# Tuning a minibinder against a bacterial methyltransferase

The target was bacterial methylphosphotriester-DNA--protein-cysteine S-methyltransferase.

Target sequence: MIQNERIIDEYYKMLVEKNSKYEGIFFVGVKTTGIFCRPTCPAKKPKKENCEFFQTAKEATLASYRPCKRCQPVNYSPLS

Starting binder: SRNMRELRRLIDMINDAYYGKRPYLPKRADDIMDEINDALAAVLKAGSASDAQIRRIRALADRLAAQ

The two are predicted to dock like this:
């Protein structure tokens, strides 16, 4: 889980903008619903305080988040 | 608890309706989801859900599913 506030602020901005350059760079966990998403997910995301950021889908899964069905984030290594 | 079990059921219903495989939902669905997220955030902060909170989240979930 990413805890650096400057990085969190950057990732939240990129999440709101749905910036595809950050695809695979972070995943967002929505604390309220327990779902994790790709940066480009079309679903509107909540306030920053209700978000957690992860470097990998595996980290989000281990933190008990479930994958969003709209954006279908990667849950495993691309080579497996 | 009974309320937390019902909340889990409601969250599953909300996730299916909003985070399902549909690429688009109307803007009204986003507004309803904002209300749902605020209501869920209050429950998360308190660590429990009152009967009134459950009734409101259920009503919002029903409205979302109707979109």
């Amino acid at each position: 889980m990413i805890q650096n506030e400057r990085i969190i602020d950057e990732y939240y901005k990129m999440l709101v903008e749905k910036n595809s350059k950050y695809e695979g760079i972070f995943f967002v966990g929505v604390k309220t619903t327990g779902i994790f998403c790709r940066p480009t997910c079309p679903a509107k995301k909540p306030k920053k305080e209700n978000c957690e950021f992860f470097q990998t889908a595996k980290e989000a899964t281990l933190a008990s988040y479930r994958p969003c069905k709209r954006c279908q984030p990667v849950n495993y290594s691309p080579l497996s | 608890s009974r309320n937390m079990r019902e909340l889990r059921r409601l969250i599953d219903m909300i996730n299916d309706a909003y985070y399902g495989k549909r690429p688009y939902l109307p803007k009204r669905a986003d507004d309803i989801m904002d209300e749902i997220n605020d209501a869920l955030a209050a429950v998360l902060k308190a660590g429990s859900a009152s009967d009134a909170q459950i009734r409101r989240i259920r009503a919002l979930a029903d409205r979302l599913a109707a979109q």

None of these binders was made or tested, and every structure and binding effect is a prediction.

## 1. Position 25

The first mutation was L to N at position 25, in the loop after the binder's first helix, where leucine grazed the target's R70. It appeared to improve predicted binding, and the mutant became the working design.

N25 made no steady target contact, and the binder's N15 and Y19 stopped packing against the target's I35 and T33, respectively. The contacts did not explain the gain.

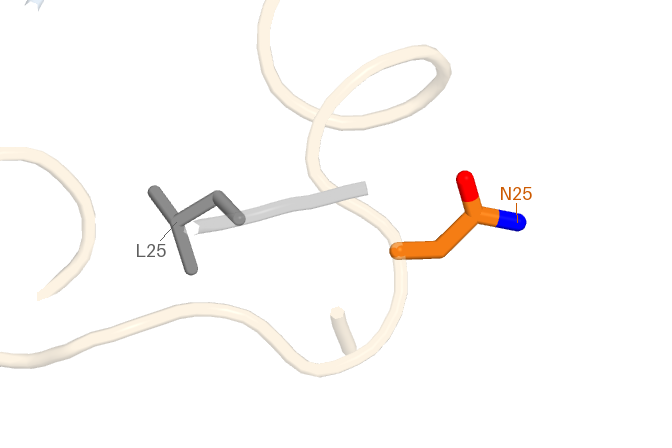
L to N at position 25, with the old binder laid onto the new pose (old side chain gray, new one orange; target residues, blue elsewhere, are too distant to draw). Here and below, any dashes link polar atoms that lie close in one sampled model; the description keeps to bonds found in a majority of the models.

## 2. Positions 33 and 41

This mutant combined M to A at position 33 with A to G at position 41, both in the second helix. Methionine had brushed the target's T33, and alanine its T32 and N50. Predicted binding fell sharply.

A33 had no steady contact, while G41 kept alanine's light ones. Removing side-chain bulk can loosen packing, and glycine can destabilize a helix, but this mutant alone could not separate the causes.

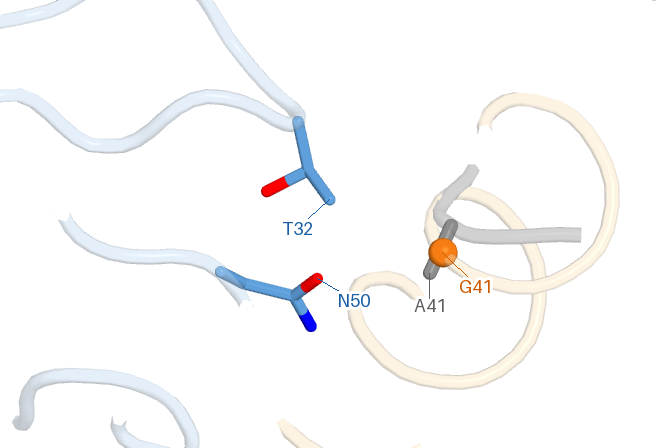
A to G at position 41, with target T32 and N50.

## 3. Position 18

Next came Y to W at position 18, in the first helix, where tyrosine hydrogen-bonded to the backbone of the target's K44. The variant's modelled grip was looser than before.

W18 lost that bond, packed against the target's A43 and K44, and made a backbone hydrogen bond to R70. The binder's D34 stopped packing on K44, suggesting that the larger ring disturbed its surroundings.

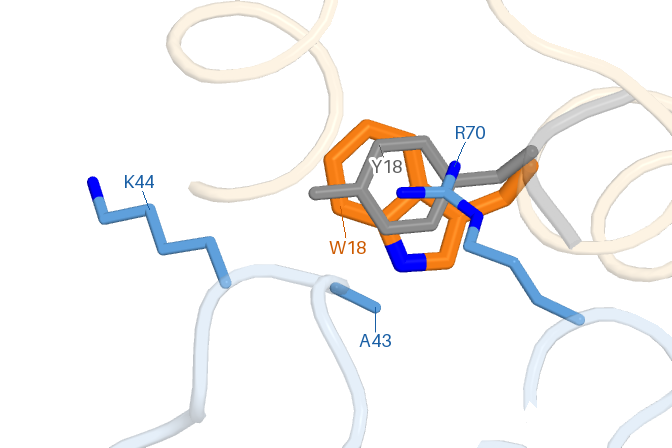
Y to W at position 18, with target A43, K44 and R70.

## 4. Positions 15 and 41

N to L at position 15, in the first helix, was paired with A to Q at position 41. Asparagine had hydrogen-bonded to the backbone of the target's T33, and alanine had grazed T32 and N50. The pair appeared to impair predicted binding severely.

The binder adopted a different pose, with L15 against the target's T61, P67 and V74, and Q41 against S64. Leucine's side chain cannot hydrogen-bond and glutamine needs more room than alanine, so either could have upset the original fit.

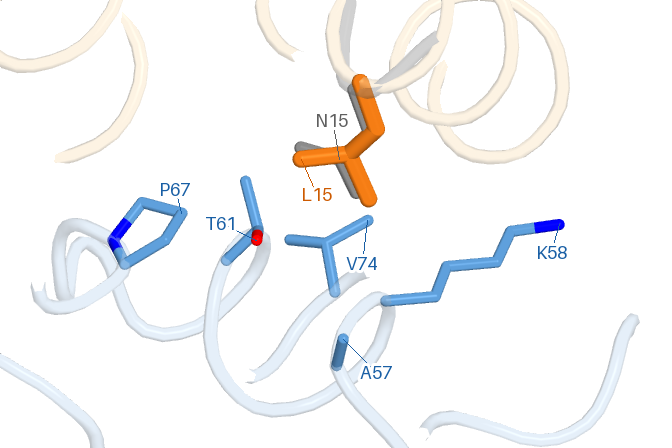
N to L at position 15, with the old binder laid onto the new pose and target A57, K58, T61, P67 and V74.

## 5. Position 41

A to V at position 41 enlarged the side chain that lightly touched the target's T32 and N50. Computed binding afterward was greatly reduced.

Valine kept only those faint contacts. Along the same helix, D34 lost its packing on the target's K44, D38 its salt bridge with K47, and L44 its packing on K31. The binder's R22 also came near the like-charged target R70. A branched side chain here probably kept the helix from seating properly.

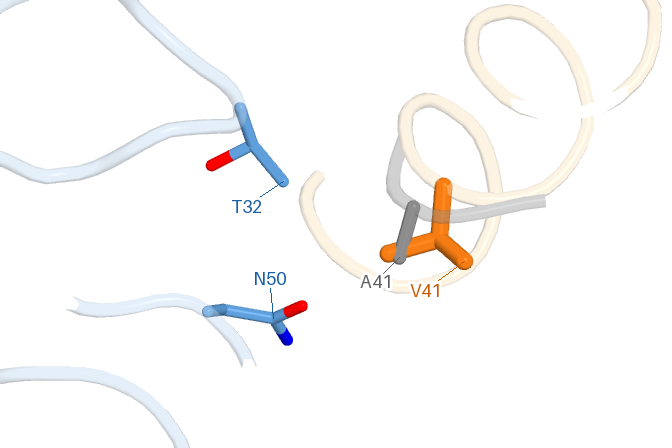
A to V at position 41, with target T32 and N50.

## 6. Position 18

Y to F at position 18 removed the hydroxyl from the tyrosine that bonded to the target's K44 backbone. The predicted grip was about as tight as before, and the working design kept tyrosine.

F18 lacked the bond and only skimmed the target's A43, K44 and R70. The hydrogen bond therefore seemed dispensable, making bulk the likelier problem with tryptophan.

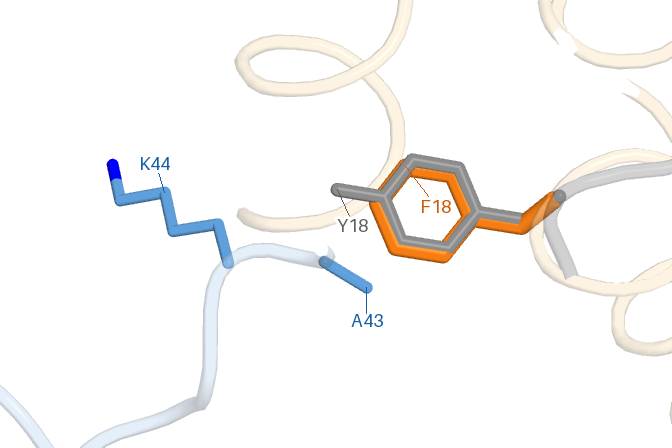
Y to F at position 18, with target A43 and K44.

## 7. Position 44

L to Y at position 44 changed a second-helix leucine that rested against the target's K31 and T32. It appeared to weaken binding in the model.

Y44 packed on T32 and hydrogen-bonded to its backbone, but gave up K31, and the binder's D34 lost its packing on the target's K44. The new bond apparently could not make up for a poorer fit.

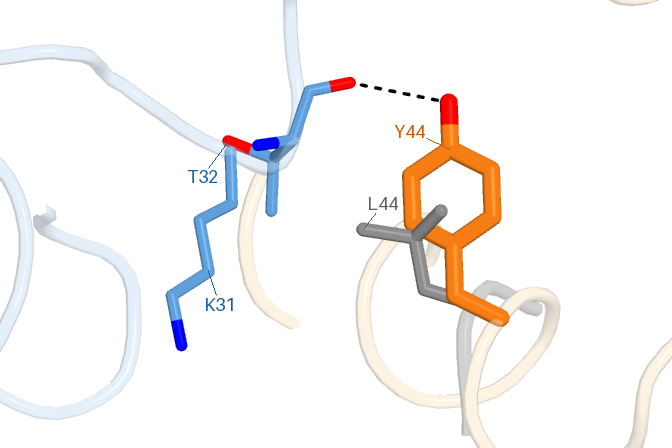
L to Y at position 44, with target K31 and T32.

## 8. Position 12

D to E at position 12 lengthened a first-helix acid that just reached the target's R66. Predicted binding was essentially unchanged, so aspartate stayed.

E12 formed a salt bridge with R66. Such pairs can add little when water competes for both charges and flexible side chains must be held still, which may have happened here.

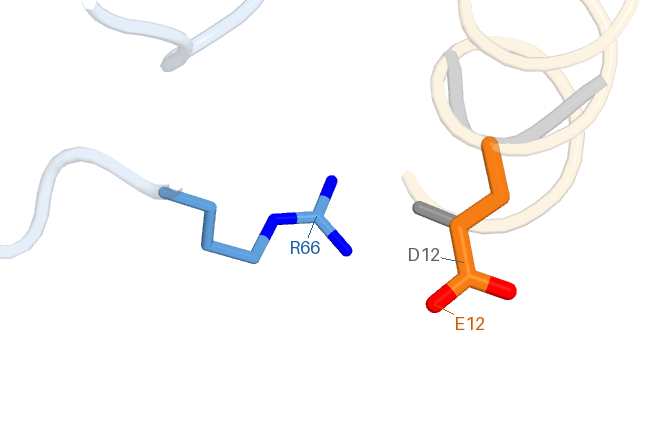
D to E at position 12, with target R66.

## 9. Position 37

N to I at position 37 replaced a second-helix asparagine that hydrogen-bonded to the target's T32 and packed on P46. The variant's computed grip was far looser.

No reliable pose emerged, so its contacts could not be read. A branched, nonpolar side chain plausibly suited this spot poorly because it could not satisfy nearby hydrogen-bonding groups.

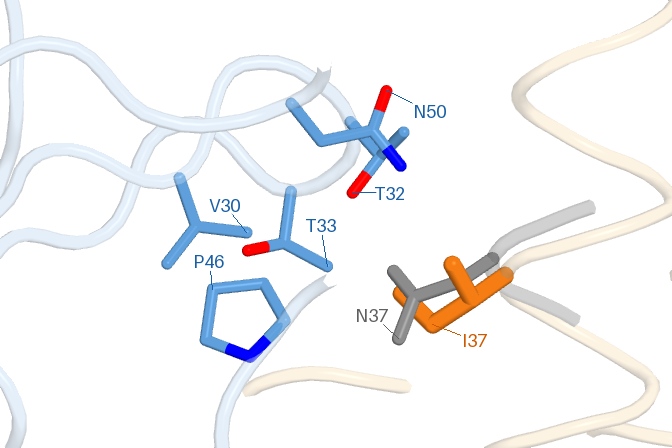
N to I at position 37, with target V30, T32, T33, P46 and N50.

## 10. Position 44

L to V at position 44 shortened the side chain lying against the target's K31 and T32. The mutation appeared to impair predicted binding.

V44 barely reached K31 and no longer packed on T32. With tyrosine also faring worse, the site seemed to prefer leucine's particular length and shape.

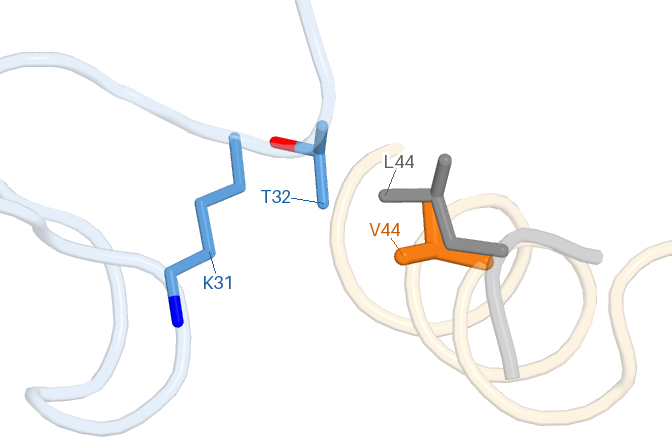
L to V at position 44, with target K31 and T32.

## 11. Position 44

L to D at position 44 put a negative charge in place of the leucine contacting the target's K31 and T32. Modelled binding dropped steeply.

The prediction offered no trustworthy pose. Although lysine ends in a positive charge, its stem is hydrocarbon, and leucine probably used that surface and threonine's methyl group. A short acid would cover them poorly.

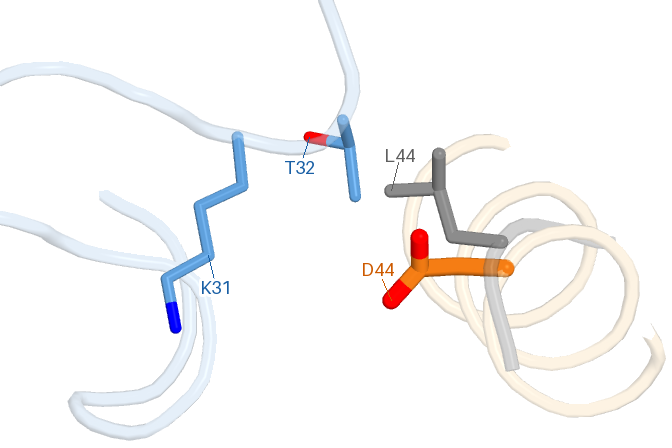
L to D at position 44, with the variant laid onto the earlier design's pose and target K31 and T32.

## 12. Positions 37 and 38

This mutant carried N to E at position 37 and D to E at position 38, neighbors in the second helix. Asparagine had contacted the target's T32 and P46, while aspartate formed a salt bridge with K47. The predicted grip was tighter than before, and both mutations entered the working design.

E37 traded the T32 bond for a salt bridge with the target's K44 and hydrogen bonds to N50 and the K47 backbone, while packing on P46 and N50. E38 had no steady contact. A long acid reaching into this lysine-rich loop was a plausible source of the gain, though neither mutation was tried alone.

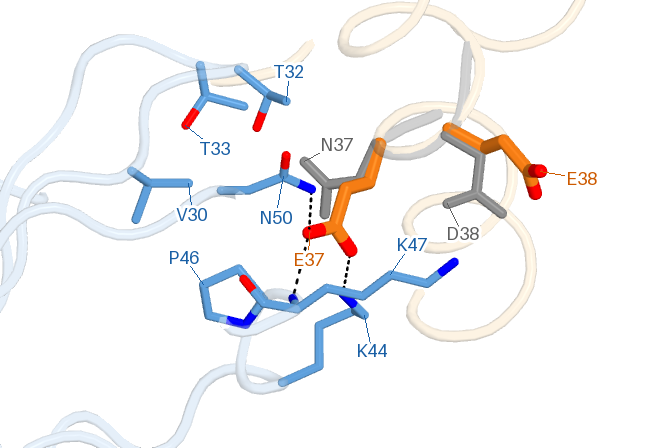
N to E at position 37 and D to E at position 38, with target V30, T32, T33, K44, P46, K47 and N50.

## 13. Position 34

D to Q at position 34 neutralized a second-helix residue that packed against the target's K44 and formed a salt bridge with it. This appeared to reduce predicted binding.

Q34 still packed on K44, but a hydrogen bond replaced the salt bridge. The binder's E37 also lost its P46 packing and its bonds to N50 and the K47 backbone. Aspartate likely supplied useful charge and helped keep that network aligned.

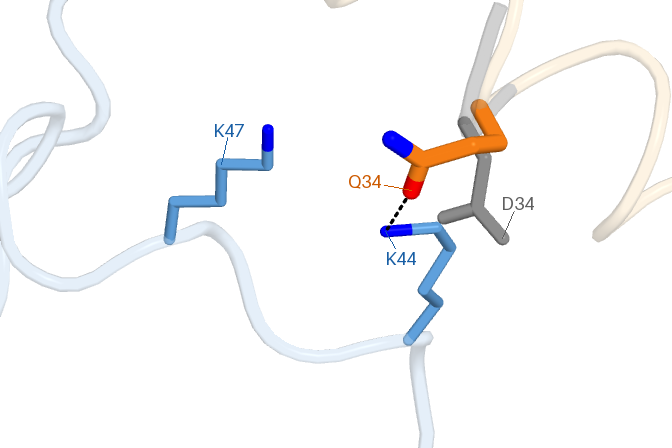
D to Q at position 34, with target K44 and K47.

## 14. Positions 24 and 38

Y to D at position 24, in the binder's loop, came with E to D at position 38, restoring the starting residue there. Neither outgoing residue had a steady target contact. Computed binding improved, and this became the working design.

D38 regained its salt bridge with the target's K47, while D24 made no steady contact. The shorter acid may have met K47 more naturally, or the loop's added negative charge may have suited this positive target surface. Their contributions could not be separated.

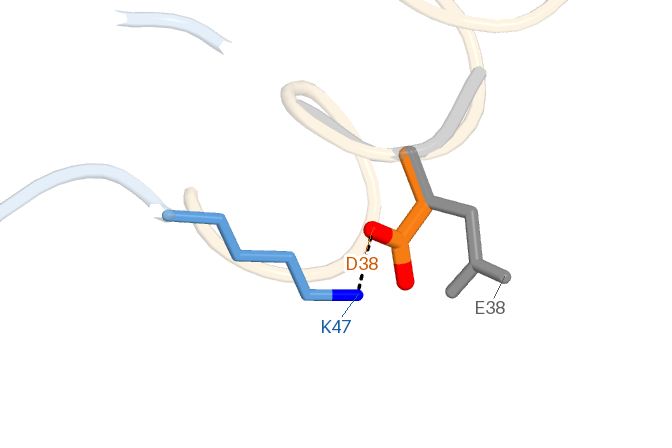
E to D at position 38, with target K47.

## 15. Position 19

Y to I at position 19 removed a first-helix ring that packed on the target's I35, A43 and C68. The tyrosine also shared a backbone-to-backbone hydrogen bond with R70. The modelled grip was much looser than before.

I19 packed on the target's C68, K69 and R70 but lost I35, A43 and the hydrogen bond, and the binder's E37 stopped packing on K47. Isoleucine probably could not span the nonpolar patch that the flat ring had covered.

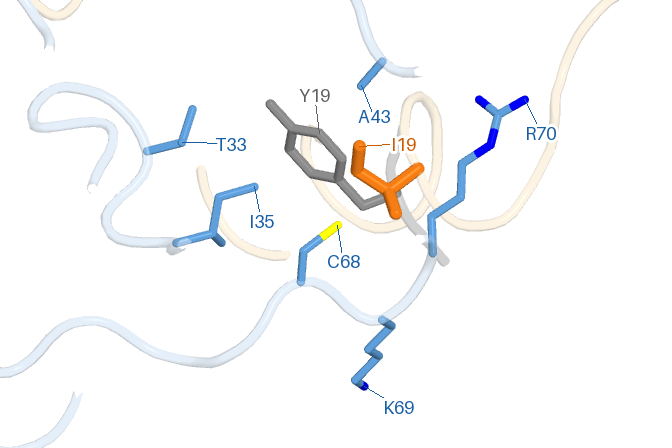
Y to I at position 19, with target T33, I35, A43, C68, K69 and R70.

## 16. Position 41

A to G at position 41 was now tried alone, removing the methyl group that brushed the target's T32 and N50. It appeared to have little effect on predicted binding, and alanine was retained.

G41 still grazed T32, although the binder's L44 stopped packing there. This tolerance pointed to M to A at position 33 as the likelier problem in mutant 2, with the caveat that the working design had since changed.

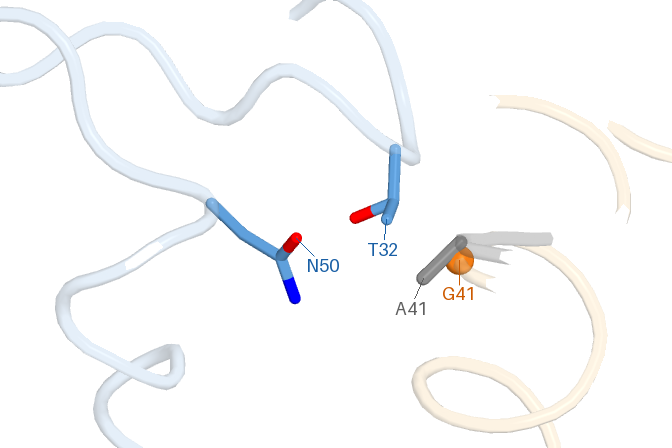
A to G at position 41, with target T32 and N50.

## 17. Positions 25 and 37

N to I at position 25 was combined with E to H at position 37. The loop asparagine had no steady target contact, whereas glutamate engaged the target's K44, P46, K47 and N50. Predicted binding declined.

I25 packed on the target's A43 and R70, and the binder's R22 gained a backbone hydrogen bond to R70, but Y18 lost its packing on the target's K44. H37 hydrogen-bonded to T32 and packed on P46, much like the original asparagine. Losing glutamate's network may have outweighed the new contacts, though a nonpolar residue at 25 could also have hurt.

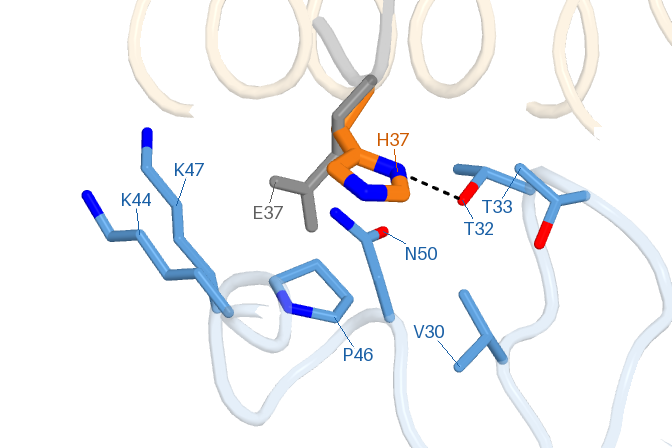
E to H at position 37, with target V30, T32, T33, K44, P46, K47 and N50.

## The final design

The best design was mutant 14, which carried Y to D at position 24, L to N at position 25 and N to E at position 37. Its predicted binding was far better than the starting binder's, with a confidently modelled interface.

Final binder: SRNMRELRRLIDMINDAYYGKRPDNPKRADDIMDEIEDALAAVLKAGSASDAQIRRIRALADRLAAQ

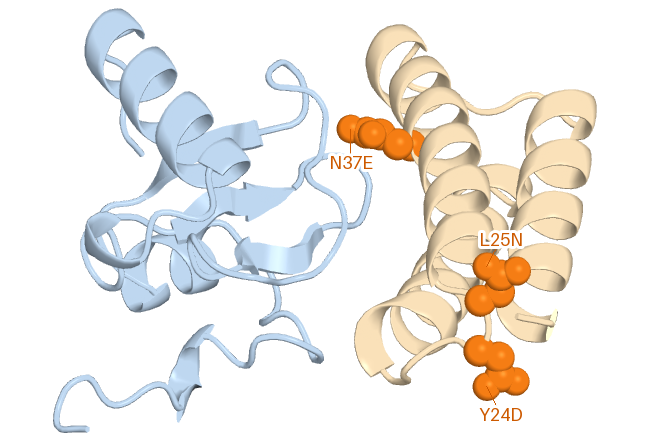
The final complex, with the target pale blue, the binder pale orange and side chains that differ from the start as orange spheres.

## What this target wants

On the first helix, the predictions favored tyrosine at 19 to cover the target's I35, A43 and C68, and tyrosine or phenylalanine at 18. The binder's I11 and N15 met the target's T33, and its D12 and D16 paired with R66 and K69.

On the second helix, they favored acids facing the target's K44 and K47: aspartate at 34 and, with less direct evidence, glutamate at 37 and aspartate at 38. Position 44 preferred leucine against the target's K31 and T32, alongside the binder's L40. Position 41 tolerated alanine or glycine, and methionine at 33 seemed worth keeping. Asparagine was favored over leucine at loop position 25, for reasons the contacts left unclear.

The predictions argued against tryptophan at 18, isoleucine at 19 or 37, glutamine at 34, valine at 41, and tyrosine, valine or aspartate at 44. An extra hydrogen bond or salt bridge did not by itself ensure better predicted binding.